# Minibinder design against a Flavobacteriales sigma-70 factor

The target was a sigma-70 family RNA polymerase sigma factor from Flavobacteriales, possibly a single domain of it.

Target sequence: MCQSCATKDKRRKKKNYSVTDDLVDNYNDEIIDDKEIFELKIEKLTQSLKELDVEEKSILLMKYQDEFSIKEISETLEIGESATKMRLNRAKNRLLKIYNAL

Starting binder sequence: QRRRRSRSRLRALLRGQRRLRRRMARAWRILAAMGRPGREKIRLMYIFFDIVAPDDDDPEENVIIFRDMLREILQ

Modelled complex:
């Protein structure tokens, strides 16, 4: 995997290396997209959530903001757990479709 | 010999978990810098890492890792 022992995040000045080499990222920030790209993805996600209809948004928020289990969502909506999973999957797929269209 | 495959798989799992924790920590800091309110940051983190850009194939593990990271951040 990594053959260099100097991958630690220290406040060192960066040396210029060829970008065509194996690993050119000495600040070790490859864990996530570059900050500007991540910010654009978050804005896109925020807009996508606004475009969901109320029911799809509601079940996603129960799951992901309120951290309800499938059982808790099922009890709240008075539907079966299988139906809850299906609705949650549909909401996830709809969100992703909107996200990828933007 | 019979443990070599298991040990290698465990190391790969642990590397994956550490990578995901670092990604989540950085993402949280970026969201904070964007000025997002606390509850919005939480839902954006969950949705992003579970739906938009999933890193692992186990959603429950992602939730556990995120909660651990959140506990560290909010101390």
């Amino acid at each position: 995997m990594c053959q260099s022992c100097a991958t630690k995040d220290k406040r060192r000045k960066k040396k210029n290396y060829s970008v065509t080499d194996d690993l050119v990222d000495n600040y070790n920030d490859e864990i996530i997209d570059d900050k500007e790209i991540f910010e654009l993805k978050i804005e896109k996600l925020t807009q996508s959530l606004k475009e969901l209809d109320v029911e799809e948004k509601s079940i996603l928020l129960m799951k992901y903001q309120d951290e309800f289990s499938i059982k808790e969502i099922s009890e709240t909506l008075e539907i079966g757990e299988s139906a809850t999973k299906m609705r949650l999957n549909r909401a996830k797929n709809r969100l992703l479709k909107i996200y990828n269209a933007l | 010999q019979r443990r070599r495959r298991s040990r290698s798989r465990l190391r790969a799992l642990l590397r994956g978990q550490r990578r995901l924790r670092r990604r989540m920590a950085r993402a949280w800091r970026i969201l904070a810098a964007m000025g997002r309110p606390g509850r919005e940051k939480i839902r954006l983190m969950y949705i992003f890492f579970d739906i938009v850009a999933p890193d692992d194939d186990d959603p429950e593990e992602n939730v556990i890792i995120f909660r651990d990271m959140l506990r560290e951040i909010l101390q």

All structures and binding changes described here were computed predictions, not experimental observations.

## Round 1: K41Y

The K41Y variant was predicted to perform far worse than the parent sequence, at this point the starting design. Binder Lys41, in helix 2, had no lasting contact with the target, yet with tyrosine there the binder could not be placed reliably. The contacts did not explain the loss.

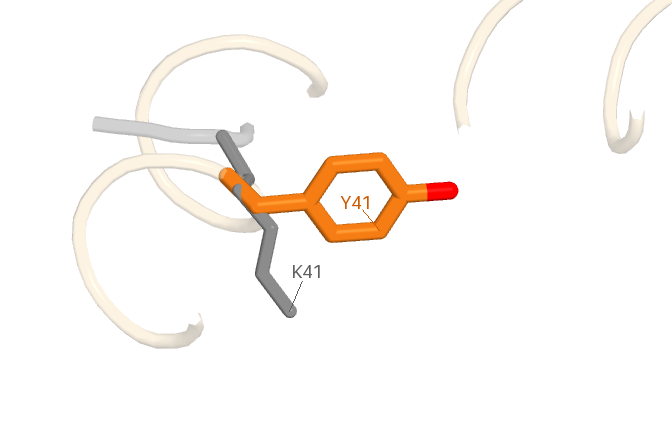
K41Y laid onto the parent's pose, with the old side chain gray and the new one orange; target residues, blue in these close-ups, are too distant to appear. The close-ups each come from a single predicted structure, whose polar contacts are dashed; the text goes by what most predictions agree on, which may be fewer bonds.

## Round 2: I51Y

In the model, I51Y appeared to impair binding severely. Binder Ile51, in helix 2, had nestled against the target's Tyr64, Lys92 and Leu95. The variant had no dependable pose, perhaps because a long, polar-tipped ring did not fit a space suited to a compact aliphatic side chain.

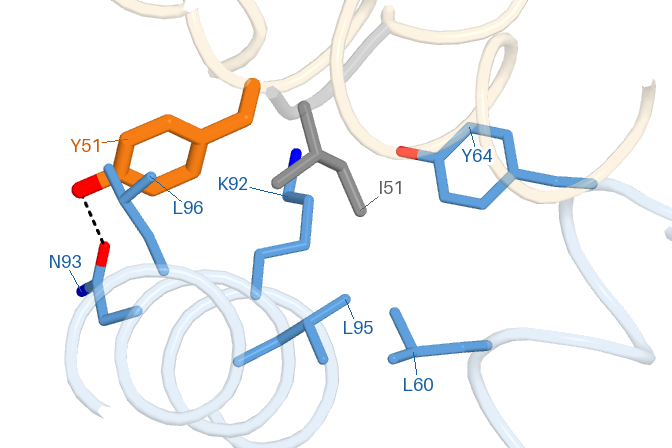
I51Y with target Leu60, Tyr64, Lys92, Leu95 and Leu96.

## Round 3: M69I

M69I probably left the binder holding the target far less tightly, according to the prediction. Binder Met69 sat in helix 3 without a persistent target contact, so the uncertain placement that followed had no direct explanation. A β-branched residue may have disturbed the binder's own packing.

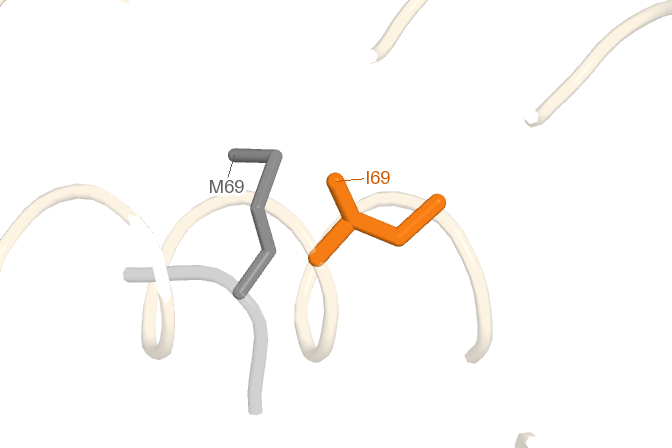
M69I, with no target residue near enough to be drawn.

## Round 4: F66T

What F66T did to predicted binding was weaken it greatly. Binder Phe66, also in helix 3, had not engaged the target steadily, and the variant found no clear binding mode. Trading a large ring for a small polar group possibly removed support within the binder.

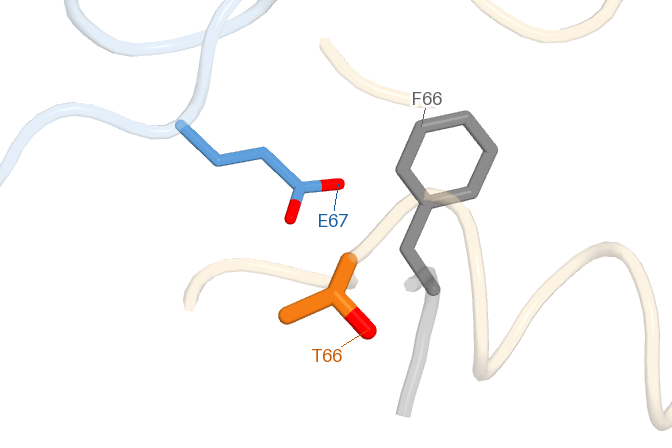
F66T near target Glu67.

## Round 5: R15Q, R26F, Y46I and F48L

The variant combining R15Q, R26F, Y46I and F48L was computed to perform far worse than the parent sequence. In binder helix 1, Arg15 had no regular partner and Arg26 lay against target Ile32. In helix 2, Tyr46 met the target's Tyr64 and Glu67, and Phe48 its Phe38 and Lys41. Losing both rings may have contributed to the unresolved pose, but no swap could be singled out.

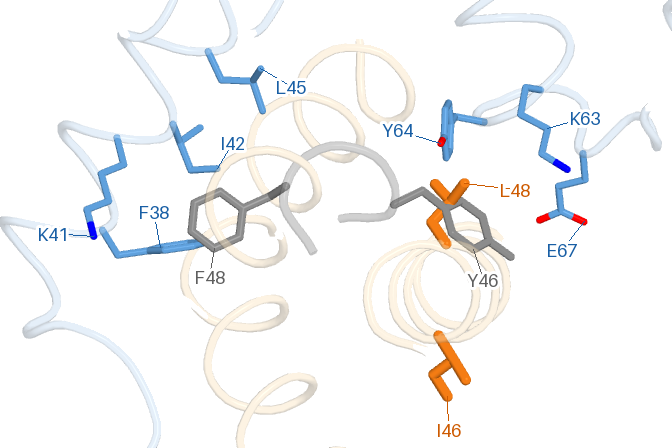
F48L and Y46I laid onto the parent's pose, with target Phe38, Lys41, Ile42, Tyr64 and Glu67.

## Round 6: R15H, R43S, Y46I and D50Y

Together, R15H, R43S, Y46I and D50Y appeared to impair modelled binding badly. Binder Arg43 had hydrogen-bonded to target Gln65, while binder Asp50 had hydrogen-bonded to target Tyr64 and formed a salt bridge with Lys92. With these and Tyr46 replaced, much of helix 2's polar surface changed at once, and no credible complex emerged. The role of each swap, including the one at noncontacting Arg15, stayed unknown.

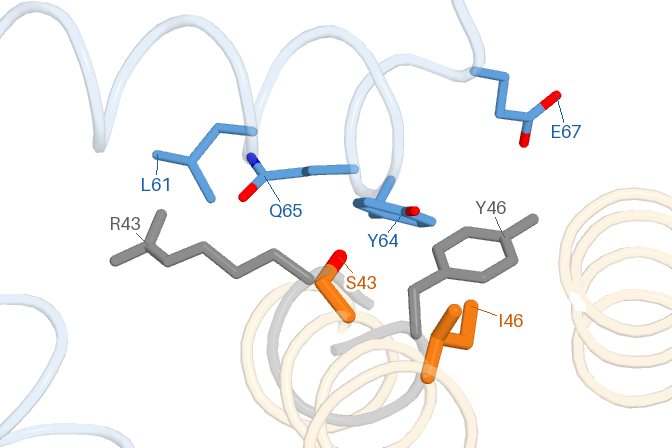
R43S and Y46I with target Leu61, Tyr64, Gln65 and Glu67.

## Round 7: R26P, R39I, L44Y and I51L

R26P, R39I, L44Y and I51L probably left the binder attached much less tightly in the model. Besides changing binder Arg26 and Ile51, they removed Arg39, which had paired with target Asp66 and touched Gln65, and enlarged Leu44, which had rested on target Leu45. Proline inside helix 1 was one plausible reason the binder could no longer be positioned, though it was not tested alone.

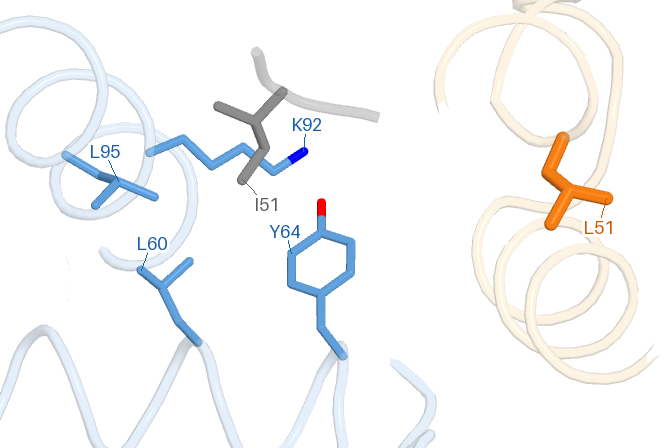
I51L laid onto the parent's pose, with target Leu60, Tyr64, Lys92 and Leu95.

## Round 8: D50Q

The computed effect of D50Q was to weaken binding sharply. Glutamine could still form hydrogen bonds, but it lacked the charge with which binder Asp50 had paired with target Lys92. The variant's placement was unreliable, suggesting that this salt bridge mattered in the starting sequence.

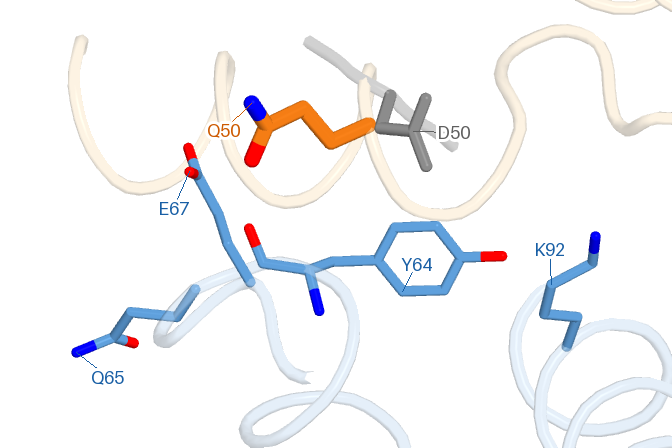
D50Q with target Tyr64, Gln65, Glu67 and Lys92.

## Round 9: Y46F

The Y46F variant was expected to perform far worse than the parent sequence. The swap removed only the hydroxyl from the binder ring lying against target Tyr64 and Glu67, yet it left no trustworthy pose. A polar tip may have suited the nearby carboxylate, although Tyr46 had shown no hydrogen bond in this parent.

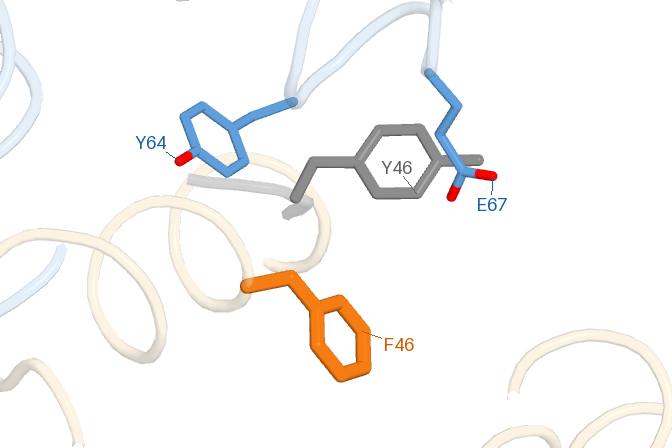
Y46F with target Tyr64 and Glu67.

## Round 10: V52I

V52I appeared to impair predicted binding heavily. Binder Val52, in helix 2, had fitted against the target's Leu45 and Tyr99. Isoleucine kept the hydrophobic character and added just one carbon, so the lack of a settled complex hinted at very little spare room.

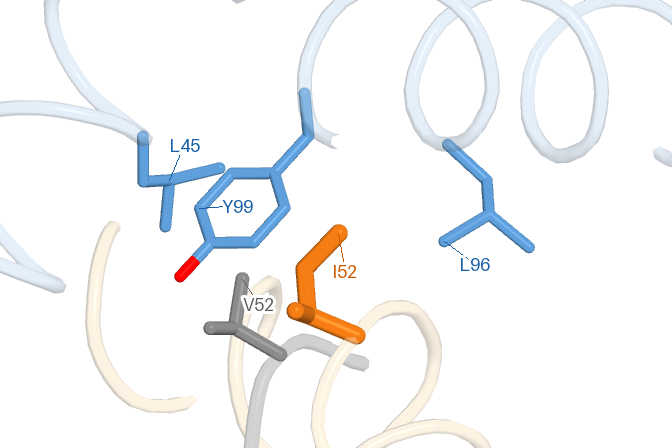
V52I with target Leu45, Leu96 and Tyr99.

## Round 11: M24R, D50Q, D58E and N62E

M24R, D50Q, D58E and N62E probably left the binder holding the target more tightly, as modelled, and this variant became the parent sequence. Binder Gln50 stayed against target Tyr64 and hydrogen-bonded to its backbone, giving up the salt bridge to Lys92. Binder positions 24 (helix 1), 58 (a loop) and 62 (helix 3) had no sustained target contact before or after.

The pose also shifted. Binder Arg26 reached target Tyr27, binder Met34 reached Phe38, and binder Met45 reached Ile42. Meanwhile, binder Arg43 lost its hydrogen bond to target Gln65, Leu44 moved off target Leu45, and Tyr46 moved off target Tyr64. Since D50Q alone had fared so poorly, its effect apparently depended on at least one accompanying swap, but no single change could take the credit.

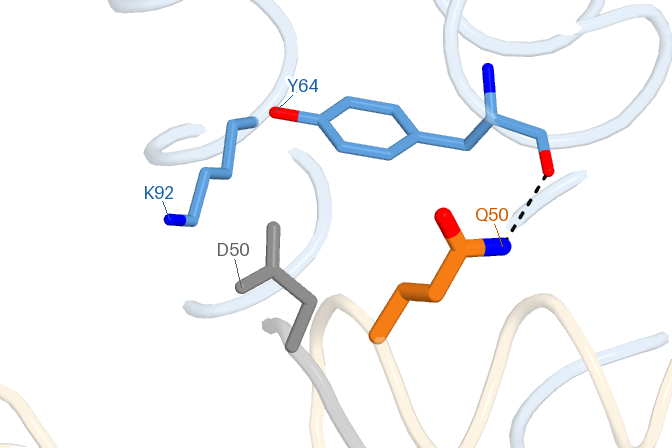
D50Q with target Tyr64 and Lys92.

## Round 12: R43L

What R43L did to computed binding was weaken it drastically. Binder Arg43 still leaned on target Gln65 in the new parent, whereas the leucine variant could not be placed with any certainty. A wholly nonpolar side chain may have been a poor neighbour for the glutamine's amide.

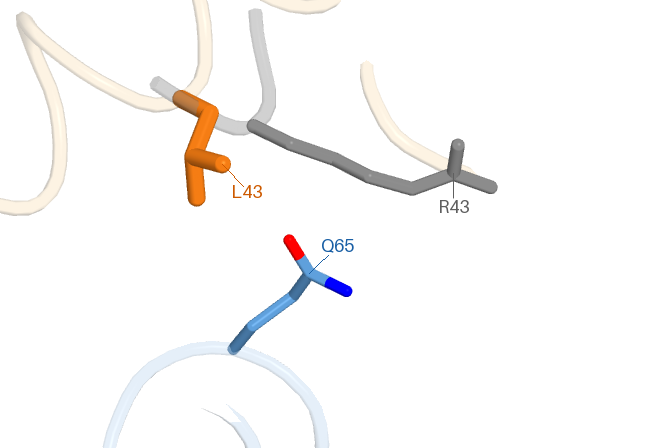
R43L laid onto the parent's pose, beside target Gln65.

## Round 13: F66T

Tried on the new parent sequence, F66T was again predicted to perform far worse. Binder Phe66 still had no stable target partner, and its replacement again left the pose undetermined. The repeat was consistent with a structural role inside the binder, though it did not prove one.

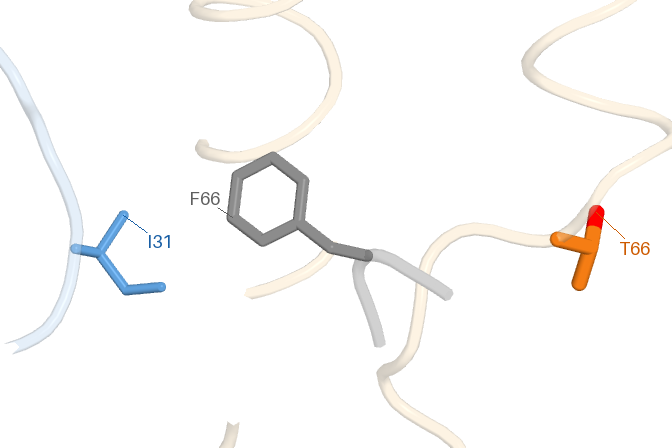
F66T laid onto the parent's pose, near target Ile31.

## Round 14: F48P

F48P appeared to do major harm to modelled binding. Binder Phe48 had covered the target's Phe38, Lys41 and Ile42, a largely hydrophobic patch well suited to an aromatic ring. Proline removed that ring and a backbone hydrogen-bond donor within helix 2, and either loss could have explained why no convincing complex formed.

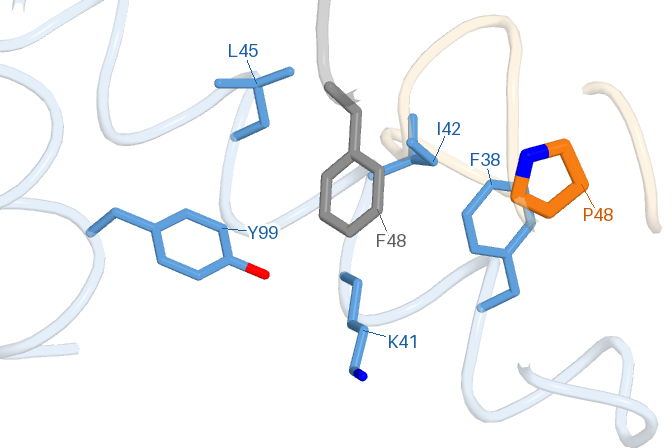
F48P laid onto the parent's pose, with target Phe38, Lys41, Ile42, Leu45 and Tyr99.

## Round 15: R26L, Y46F, E62L and R71I

By the prediction, R26L, Y46F, E62L and R71I probably left the binder gripping the target far less tightly. Binder Arg26 had lain along target Tyr27 and Ile31, and binder Glu62 had no fixed partner. Target Glu67 had received a hydrogen bond from binder Tyr46 and a salt bridge from Arg71 in helix 3. Removing both polar partners was a plausible, though not isolated, cause of the ill-defined pose.

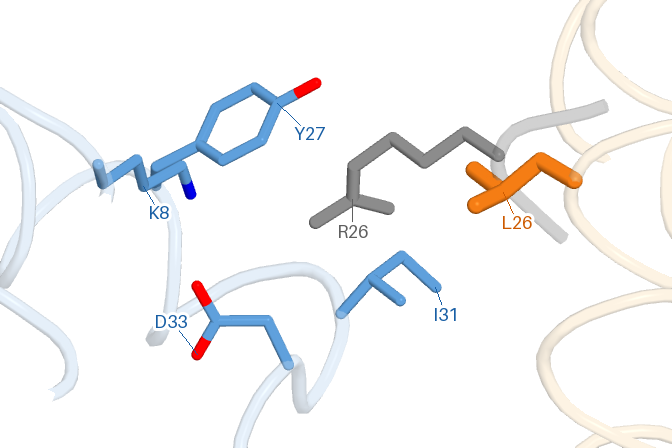
R26L laid onto the parent's pose, with target Lys8, Tyr27, Ile31 and Asp33.

## Round 16: K41Q, F49Y, V52P and F66Q

The predicted effect of K41Q, F49Y, V52P and F66Q was to weaken binding greatly. In this parent, binder Lys41 had formed a salt bridge with target Glu39, binder Phe49 had met target Phe38, and binder Val52 had touched Tyr99. The variant, which had no reliable placement, lost that charge, gained a hydroxyl and a proline in helix 2, and gave up Phe66. Any of these might have been responsible.

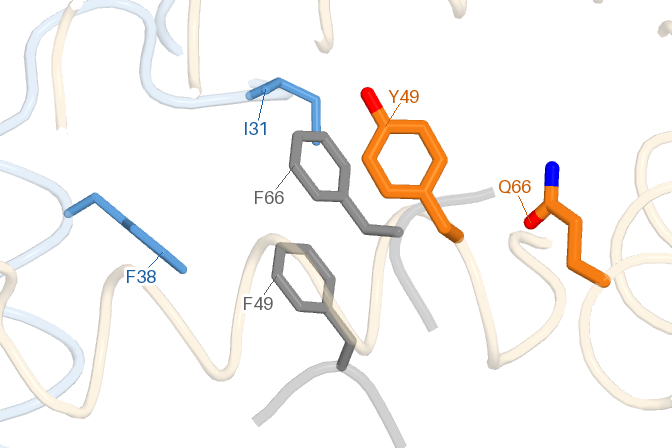
F66Q and F49Y laid onto the parent's pose, with target Ile31 and Phe38.

## Round 17: Y46L, I51V, E60D and E62R

The variant with Y46L, I51V, E60D and E62R was modelled as performing far worse than the parent sequence. Leucine could not reproduce binder Tyr46's hydrogen bond to target Glu67. Valine offered less surface than binder Ile51 to the target's Tyr64, Lys92, Leu95 and Leu96. Binder Glu60, in a loop, and Glu62 had no enduring target contacts. The pose became uncertain, and the individual effects could not be separated.

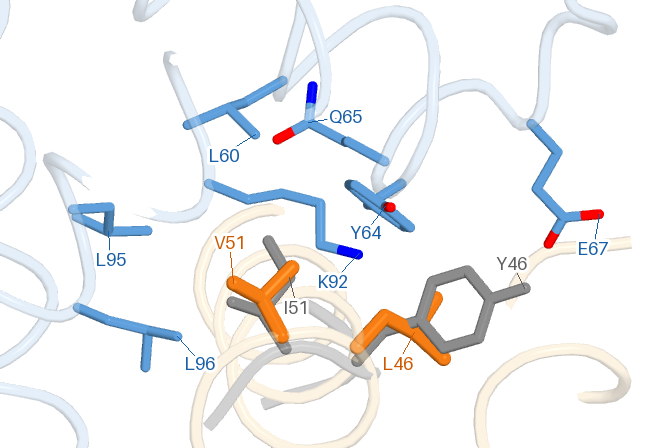
I51V and Y46L with target Tyr64, Glu67, Lys92, Leu95 and Leu96.

## Round 18: R43T

R43T appeared to improve predicted binding and was carried into the parent sequence. Binder Thr43 sat against target Gln65, as arginine had. Elsewhere, binder Ile30 gained contact with target Asp34, and binder Ile47 drew away from Gln65.

Given the result with leucine, a short polar side chain may have suited this spot, although the contacts did not establish why. Serine had been tried only among other swaps on the starting design, so it offered no clean comparison.

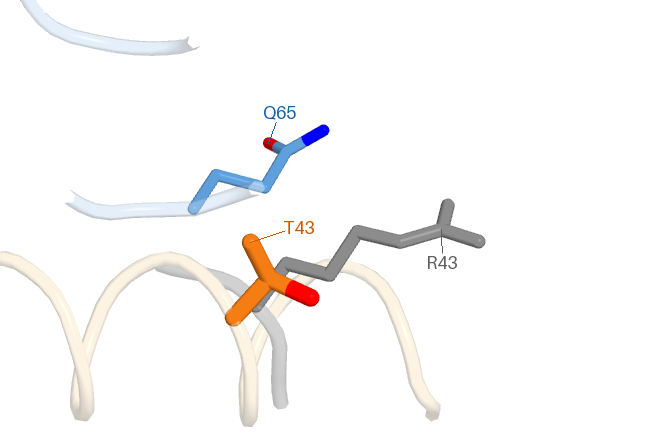
R43T beside target Gln65.

## Round 19: I47L

I47L probably left the binder holding the target about as tightly in the model, and it was not kept. Binder Ile47, in helix 2, had touched target Leu45, whereas leucine met Leu61, Tyr64 and Gln65. Binder Asp56 gained a salt bridge to target Lys41, but binder Tyr46 lost its packing against target Glu67, and Ile51 slipped away from target Leu96. The gains and losses seemed to cancel.

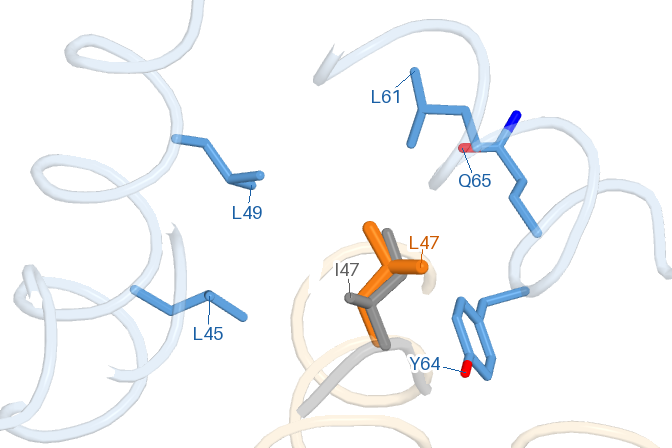
I47L with target Leu45, Leu49, Leu61, Tyr64 and Gln65.

## The resulting design

The best design came from round 18 and carried M24R, R43T, D50Q, D58E and N62E. It was predicted to bind far better than the starting design, with a confidently modelled interface.

Final binder sequence: QRRRRSRSRLRALLRGQRRLRRRRARAWRILAAMGRPGREKITLMYIFFQIVAPDDDEPEEEVIIFRDMLREILQ

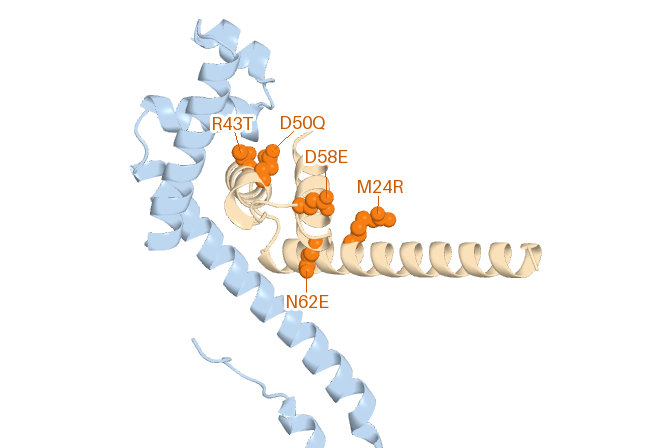
The whole final complex, with the target pale blue, the binder pale orange and the side chains that differ from the start as orange spheres.

## What this target wants from a binder

The predictions favored a hydrophobic face on binder helix 2. Leu44 and Met45 covered target Ile42, Phe48 met target Lys41, Ile42 and Tyr99, and Phe49 met target Phe38. Ile51 sat among the target's Tyr64, Lys92, Leu95 and Leu96, with Val52 against Leu96 and Tyr99. Positions 51 and 52 seemed to need a close aliphatic fit, while position 47 accepted isoleucine or leucine.

Beside that face, the models preferred polar binder side chains: Thr43 at target Gln65, Tyr46 and Arg71 at target Glu67, and Gln50 at the backbone of target Tyr64. Glutamine was favored only in the company of the other round 11 swaps. Binder helix 1 added a second patch, with Arg26, Arg29, Ile30, Ala33 and Met34 spread over target Tyr27, Ile31, Asp34, Lys35 and Glu39, and Arg26 forming a salt bridge to Asp34.

The predictions argued against enlarging binder positions 51 or 52, removing Tyr46's hydroxyl, placing leucine at 43, or putting proline in the contacting helices. They also discouraged treating residues without target contacts as free to change, since single swaps at binder Lys41, Phe66 and Met69 each brought a large predicted loss of binding.